Mutating a minibinder against a PadR domain protein

The starting design is an 87-residue minibinder that lays its second and third helices against a largely helical surface. Its target is a transcription regulator PadR N-terminal domain-containing protein from unclassified Candidatus Micrarchaeota. All structures and outcomes here are computed predictions, untested by experiment.

Target sequence: MSVGRNVDLGLLQLQVLWLLSKKKSCGYELMKELNALKKTSITQGVLYPVLAGLMRRELIRVSGKGTRGKKFYVVTALGKRELKRNCLEFLKTFAGVITDYKCSLCGCGK

Starting binder sequence: GEEEEEDEEILKELIKELAKLVKEFSKLFPKAKKGPSEKLEKKLMEILKKMVKLAQIMIELMEKNGDIDDEVITEILSVMFKFHFQQ

In silico complex, binder last:
Amino acid sequence: MSVGRNVDLGLLQLQVLWLLSKKKSCGYELMKELNALKKTSITQGVLYPVLAGLMRRELIRVSGKGTRGKKFYVVTALGKRELKRNCLEFLKTFAGVITDYKCSLCGCGK
Amino acid sequence: GEEEEEDEEILKELIKELAKLVKEFSKLFPKAKKGPSEKLEKKLMEILKKMVKLAQIMIELMEKNGDIDDEVITEILSVMFKFHFQQ
């Protein structure tokens, strides 16, 4: 299951990017929201490598520091473009899977 | 422009239809897993065909319009995550 032509974000990376596109957040707030969405607990040891990877790709950046040096992350213009690209890829993959399923049922070819 | 606003309104309506179909699919799919049913499989195929048509139109509108509102993108992603997590 590989898409060799496109930069491929893992599902967790995409979820973090999406949450940040809705509002800037710190790591704690992201962890709370991710845990509310998933049946498994997301820890700091899982989340912070994801944030580091998104920062290395320049998809997010630090917006500023609040009290006690807490970092707030925001999505960049590049990150917003990546979200749009992933929307298109989702729709294309979705349509392709359905087409393959229809072909399997109708006996395409001869 | 006004054309882009009309396309965004169409996208919003298509997203609503897609979300409805995803919900219906998610309800019926577990029943199909429990045992063979030709009628249920035909119903699932009909839902999938509608989803293909909607997805193709949405792709065309999104590729036509390079500057799509963030709210539209967020709504599509919301449907995507619901579909993915319902699996």
């Amino acid at each position: 299951m590989s898409v060799g032509r496109n930069v491929d974000l893992g599902l967790l990376q995409l979820q973090v990017l999406w949450l940040l596109s809705k509002k800037k957040s710190c790591g704690y707030e992201l962890m709370k929201e991710l845990n509310a969405l998933k049946k498994t607990s997301i820890t700091q040891g899982v989340l912070y490598p994801v944030l580091a990877g998104l920062m290395r790709r320049e998809l997010i950046r630090v917006s500023g520091k609040g009290t006690r040096g807490k970092k707030f992350y925001v999505v960049t213009a590049l990150g917003k473009r990546e979200l749009k690209r992933n929307c298109l890829e989702f729709l294309k993959t979705f349509a392709g899977v359905i087409t393959d399923y229809k072909c399997s049922l109708c006996g395409c070819g001869k | 422009g006004e054309e882009e606003e009309e396309d965004e309104e169409i996208l919003k309506e298509l997203i609503k239809e897609l979300a409805k179909l995803v919900k219906e699919f998610s309800k019926l799919f577990p029943k199909a897993k429990k045992g063979p049913s030709e009628k249920l499989e035909k119903k699932l195929m009909e839902i999938l065909k509608k989803m293909v048509k909607l997805a193709q139109i949405m792709i065309e509108l999104m590729e036509k319009n390079g500057d799509i509102d963030d709210e539209v993108i967020t709504e599509i992603l919301s449907v995507m995550f619901k579909f993915h997590f319902q699996q």

The binder's second helix follows a mostly hydrophobic strip from target Leu88 to Leu105. Its third helix covers target Leu11, Leu14, Trp18, Leu83, Cys87 and Phe90. Binder Glu63 and Asp70 form salt bridges with target Lys92 and Lys80, respectively. Each candidate mutates the binder and is compared with the parent, the best design so far.

Is the binder improved by Leu77Val and Phe81Met? In the third helix, Leu77 touches target Trp18, Leu83 and Cys87, while Phe81 meets target Leu11, Leu14, Gln15 and Trp18.

Result: It appears not; predicted binding worsens. No reliable bound arrangement emerges, perhaps because both replacements fill less space around target Trp18.

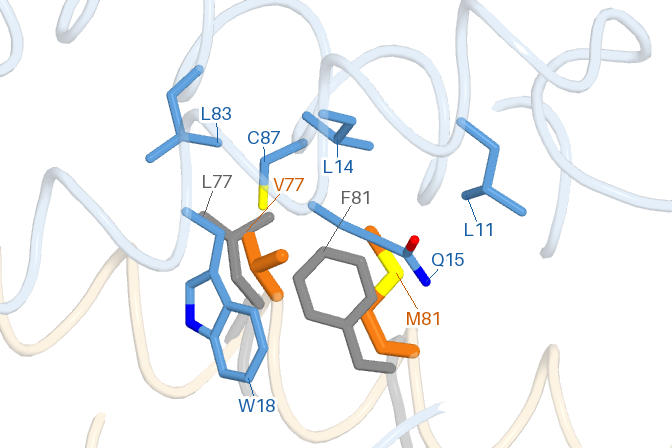
Phe81Met and Leu77Val near target Leu11, Trp18 and Leu83, with old side chains gray, new ones orange and target residues blue. The close-ups each come from a single predicted structure, whose polar contacts are dashed; the description keeps to bonds found in a majority of the models.

Are Glu63Gln and Phe81Val cause for worry, or not? Second-helix Glu63 touches target Leu88 and pairs with Lys92, while Phe81 covers the target's Leu11 and Trp18 patch.

Result: They are; binding is predicted to worsen. The candidate cannot be placed with confidence. Losing the ring is a plausible cause, though the mutations are not tested separately.

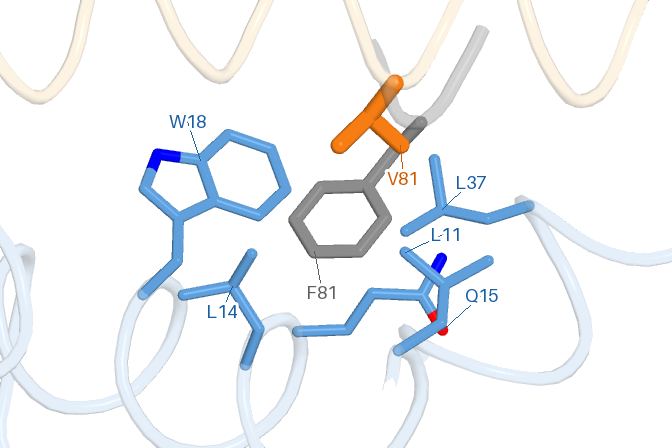
Phe81Val beside target Leu11, Leu14, Gln15, Trp18 and Leu37.

Does Thr74Tyr weaken or strengthen binding? Third-helix Thr74 rests against target Trp18 and Lys22.

Result: Neither; predicted binding is about steady. Tyrosine keeps both contacts and adds a backbone hydrogen bond to target Trp18. The site apparently accepts a ring without needing one.

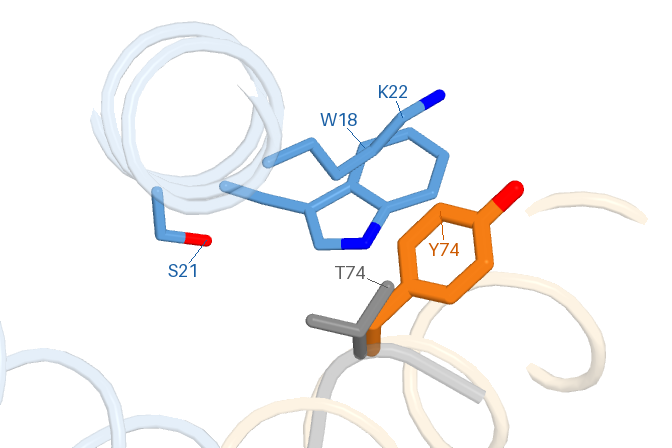
Thr74Tyr beside target Trp18, Ser21 and Lys22.

Are Asp70Tyr and Phe81Tyr likely to reinforce the interaction? In the third helix, Asp70 pairs with target Lys80, and Phe81 sits among target Leu11, Leu14, Gln15 and Trp18.

Result: No, they are predicted to undermine it. The binder's placement becomes uncertain. Removing a salt bridge or pushing a hydroxyl into a mostly nonpolar patch could be responsible.

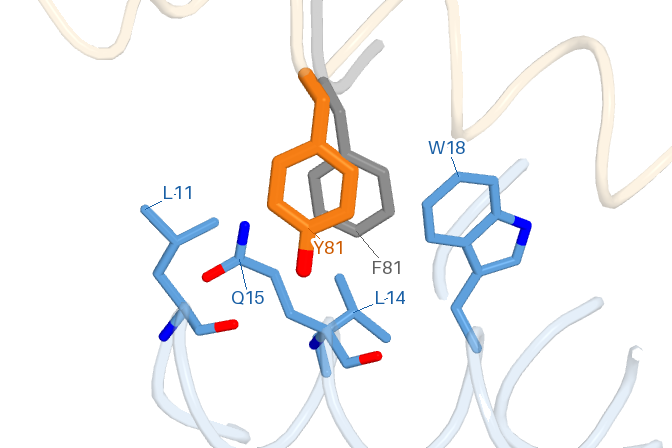
Phe81Tyr, laid onto the parent's pose, near target Leu11, Leu14, Gln15 and Trp18.

Do Ile73Val and Met80Gln leave binding unchanged? In the third helix, Ile73 touches target Leu83 and Lys84, and Met80 touches target Phe90.

Result: Yes, predicted binding is about the same. Valine meets target Leu83 and Cys87, and glutamine still reaches target Phe90, perhaps because its flexible chain resembles methionine's.

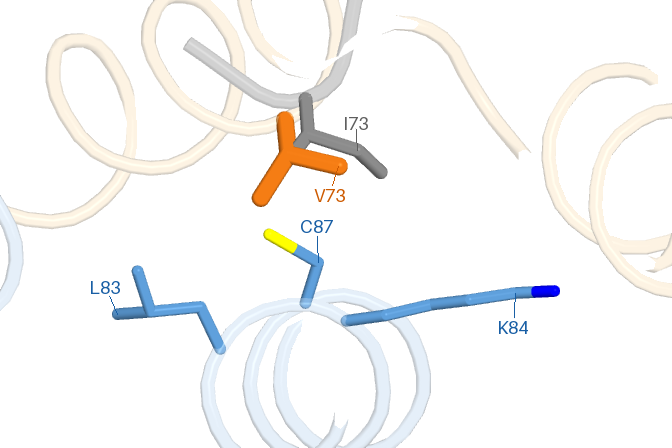
Ile73Val beside target Leu83, Lys84 and Cys87.

Is there any binding benefit from Glu63Arg and Gly66Pro? Glu63 contacts target Leu88 and Lys92, while loop residue Gly66 grazes target Lys84.

Result: Neither benefit nor harm is predicted. Arginine puts a like charge near target Lys92, and Pro66 makes a backbone hydrogen bond to target Lys84. The salt bridge may be dispensable, or the loop change may offset its loss.

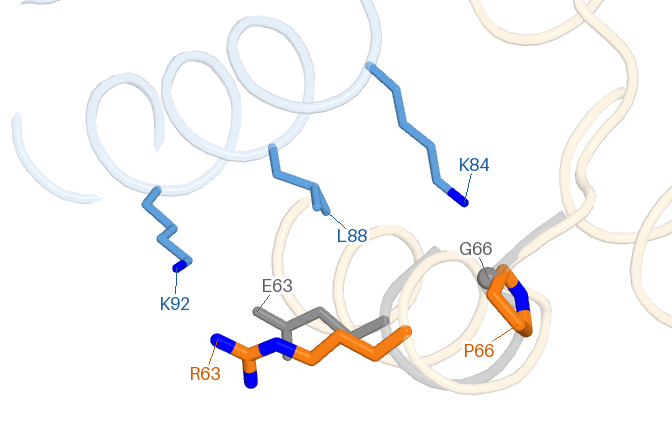
Glu63Arg and Gly66Pro near target Lys84, Leu88 and Lys92.

Is the binder improved by Leu18Met and Ser78Met? First-helix Leu18 only brushes target Phe94, as third-helix Ser78 does target Trp18.

Result: It appears not; predicted binding hardly changes. Met78 settles against target Trp18, while Met18 makes no lasting contact. Both positions seem peripheral.

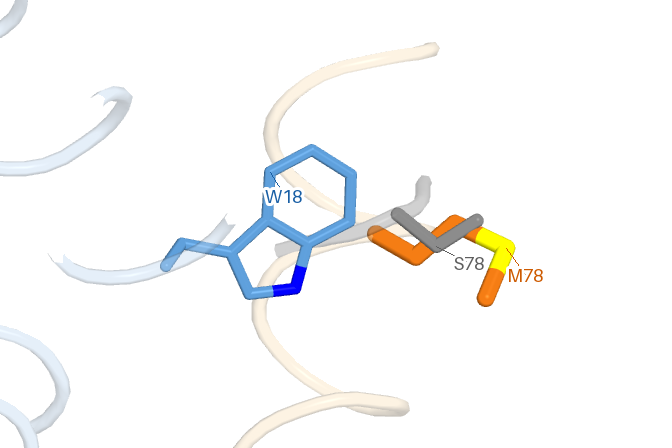
Ser78Met beside target Trp18.

Is Ile76Phe a concern for binding, or not? Third-helix Ile76 lies against target Cys87.

Result: It is; binding is predicted to worsen. No dependable complex forms in the prediction, suggesting that the ring is too bulky for this spot.

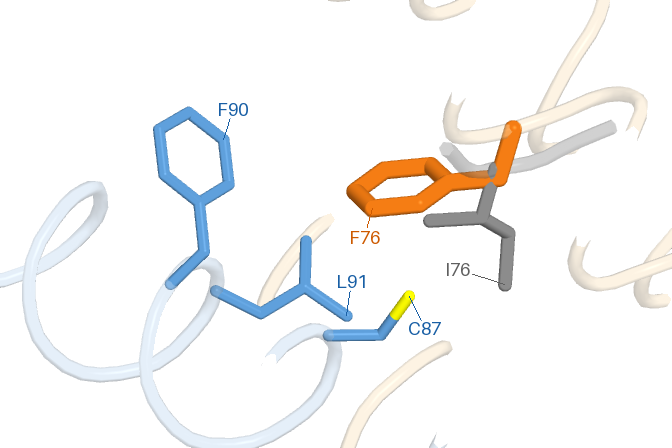
Ile76Phe near target Cys87, Phe90 and Leu91.

Do Ile76Gln and Met80Phe weaken or strengthen binding? Ile76 and Met80, a helical turn apart, touch target Cys87 and Phe90, respectively.

Result: They weaken predicted binding. The docking is too uncertain to read contacts from. Polarity at position 76, bulk at position 80, or both may be to blame.

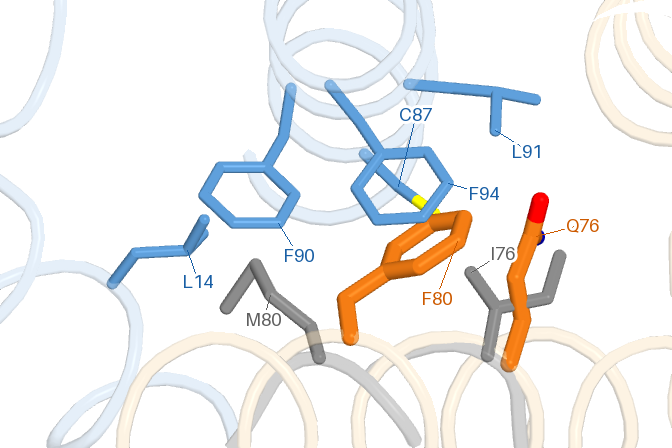
Met80Phe and Ile76Gln near target Cys87, Phe90, Leu91 and Phe94.

Are Met45His and Lys49Thr likely to reinforce the interaction? In the second helix, Met45 contacts target Tyr101, Lys102 and Leu105, while Lys49 grazes target Lys102.

Result: Yes, a large gain is predicted, and this candidate becomes the parent. His45 meets target Lys102, Leu105 and Cys106, while Thr49 still only skims target Lys102. Binder Ala55 and Ile68 gain contacts with target Phe94 and Lys84, respectively. Histidine may fit better, and removing a lysine may ease charge repulsion, but neither mutation can take the credit alone.

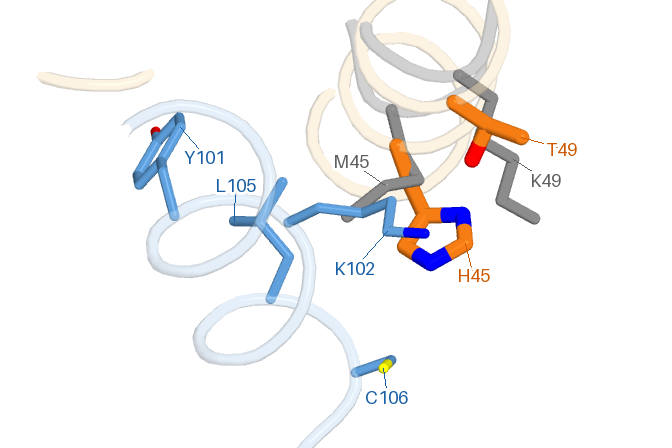
Met45His and Lys49Thr near target Tyr101, Lys102, Leu105 and Cys106.

Does Phe81His leave binding unchanged? In this parent, Phe81 touches target Leu11, Leu14, Gln15, Trp18 and Phe90.

Result: No, predicted binding falls sharply. Of those partners, histidine keeps only Leu11, and binder Ile59 and His84 also lose contacts. The smaller, polar ring probably cannot fill this hydrophobic patch.

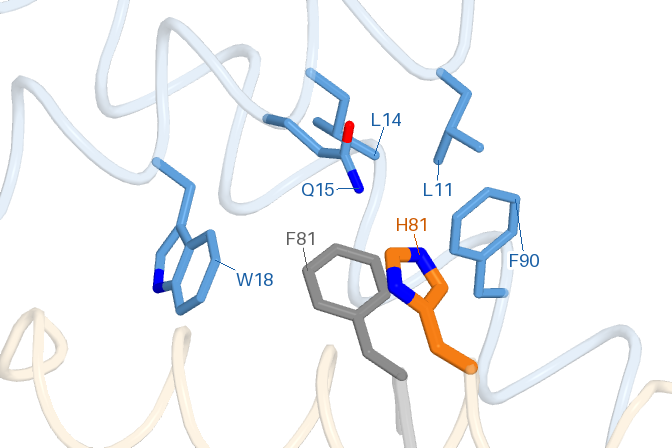
Phe81His among target Leu11, Leu14, Gln15, Trp18 and Phe90.

Is there any binding benefit from Leu44Met and Phe85Asn? Second-helix Leu44 brushes target Tyr101 and Leu105, while third-helix Phe85 lies against target Leu11, Gln15 and Lys38.

Result: Yes, a benefit is predicted, and both mutations pass into the parent. Met44 rests on target Tyr101, and Asn85 hydrogen bonds to the backbone of target Leu37. Either closer packing or the new polar contact could explain the gain.

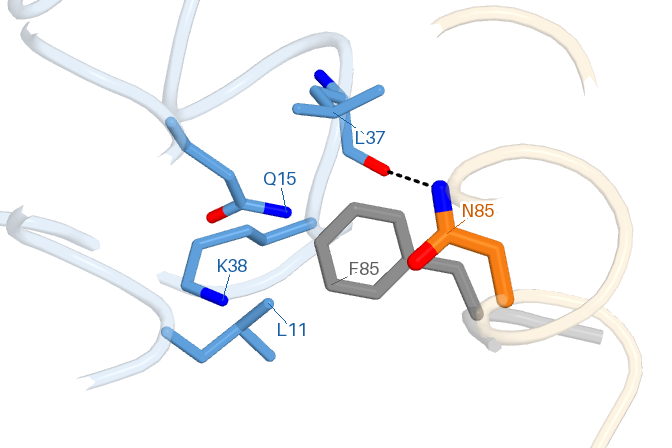
Phe85Asn near target Leu11, Gln15, Leu37 and Lys38.

Is the binder improved by Ala55Leu and Ile76Lys? Second-helix Ala55 touches target Phe94, and Ile76 touches target Cys87.

Result: It appears not; predicted binding is far worse. No trustworthy placement is found. Leucine may crowd the interface, while lysine may bury a charge in nonpolar surroundings.

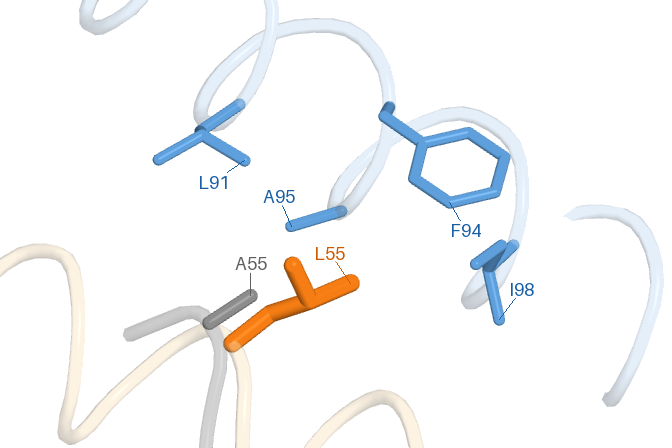
Ala55Leu near target Leu91, Phe94, Ala95 and Ile98.

Should Phe29Leu and Thr49Val worry a designer, or not? First-helix Phe29 leans on target Tyr101, and Thr49 skims target Lys102.

Result: Yes, binding is predicted to worsen. Val49 now rests against target Lys102, but Leu29 has no stable contact. Binder Phe25 and Met44 also lose target Tyr101, and binder Glu41 loses target Leu105. The Phe29 ring may help organize this end of the interface.

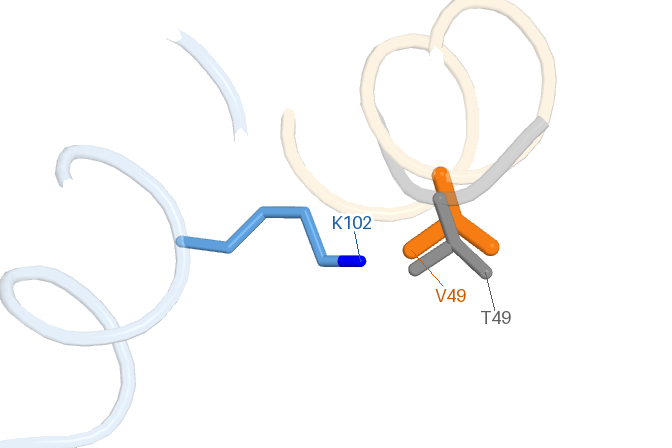
Thr49Val beside target Lys102.

Do Phe25Arg and Asn85Ile weaken or strengthen binding? First-helix Phe25 contacts target Tyr101, and Asn85 hydrogen bonds to the backbone of target Leu37.

Result: They weaken predicted binding. Neither new residue holds a contact, and binder Glu41, Met44 and His45 lose target Leu105, Tyr101 and Cys106, respectively. Lost aromatic packing and the missing hydrogen bond could both contribute.

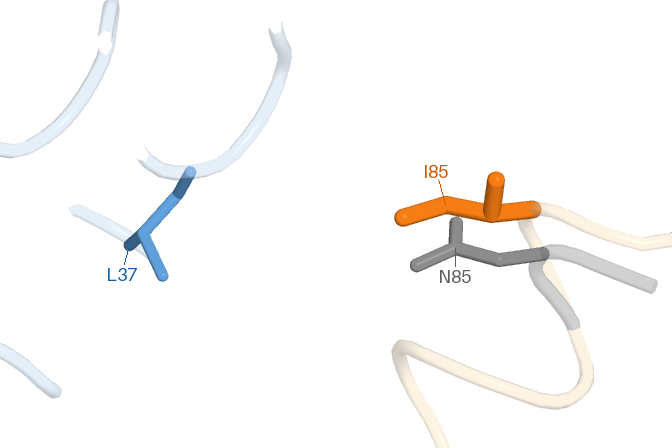
Asn85Ile near target Leu37.

Is Met80Leu likely to reinforce the interaction? In this parent, third-helix Met80 sits against target Phe90, Leu91 and Phe94.

Result: Yes, stronger binding is predicted, and the mutation is kept. Leucine touches the same residues, so the contacts alone do not explain the gain. Its less flexible, branched shape may fit more snugly.

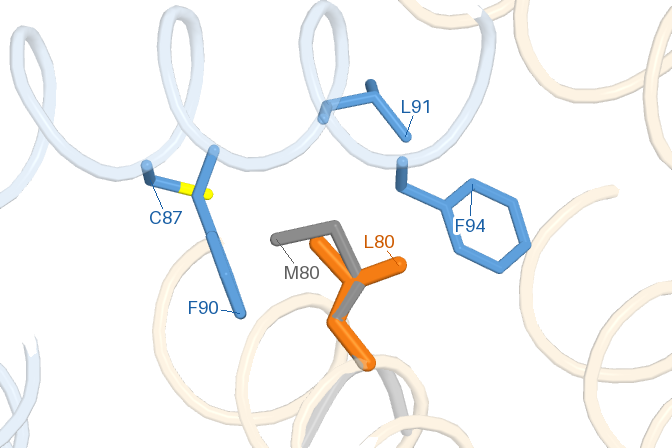
Met80Leu near target Cys87, Phe90, Leu91 and Phe94.

The best design overall carries Leu44Met, Met45His, Lys49Thr, Met80Leu and Phe85Asn. Its interface is modelled with confidence, and it is predicted to bind far better than the starting design.

Final binder sequence: GEEEEEDEEILKELIKELAKLVKEFSKLFPKAKKGPSEKLEKKMHEILTKMVKLAQIMIELMEKNGDIDDEVITEILSVLFKFHNQQ

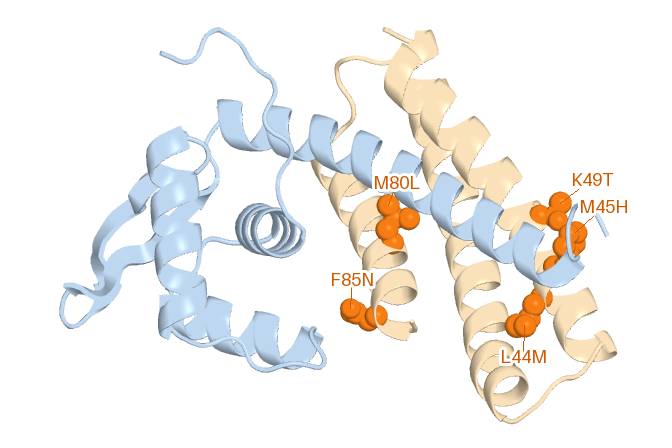
The final complex, with the target pale blue, the binder pale orange and side chains that differ from the start as orange spheres.

Against this target, the predictions favor a hydrophobic center with closely fitted side chains. On the binder, that means phenylalanine at 81 against target Leu11, Leu14 and Trp18, leucine at 80 against target Phe90, Leu91 and Phe94, and isoleucine at 76 against target Cys87. Evidence from paired mutations also supports keeping binder Leu77, a small Ala55, and aromatic Phe25 and Phe29 around target Tyr101.

Toward the edges, the predictions favor binder His45 with Thr49 near target Lys102, and binder Met44 together with Asn85, which reaches the backbone of target Leu37. Binder positions 63, 66, 73, 74 and 78 appear more forgiving. The changes to avoid are replacing Phe81, adding bulk at 76 and, less certainly, placing a polar or charged side chain at 76.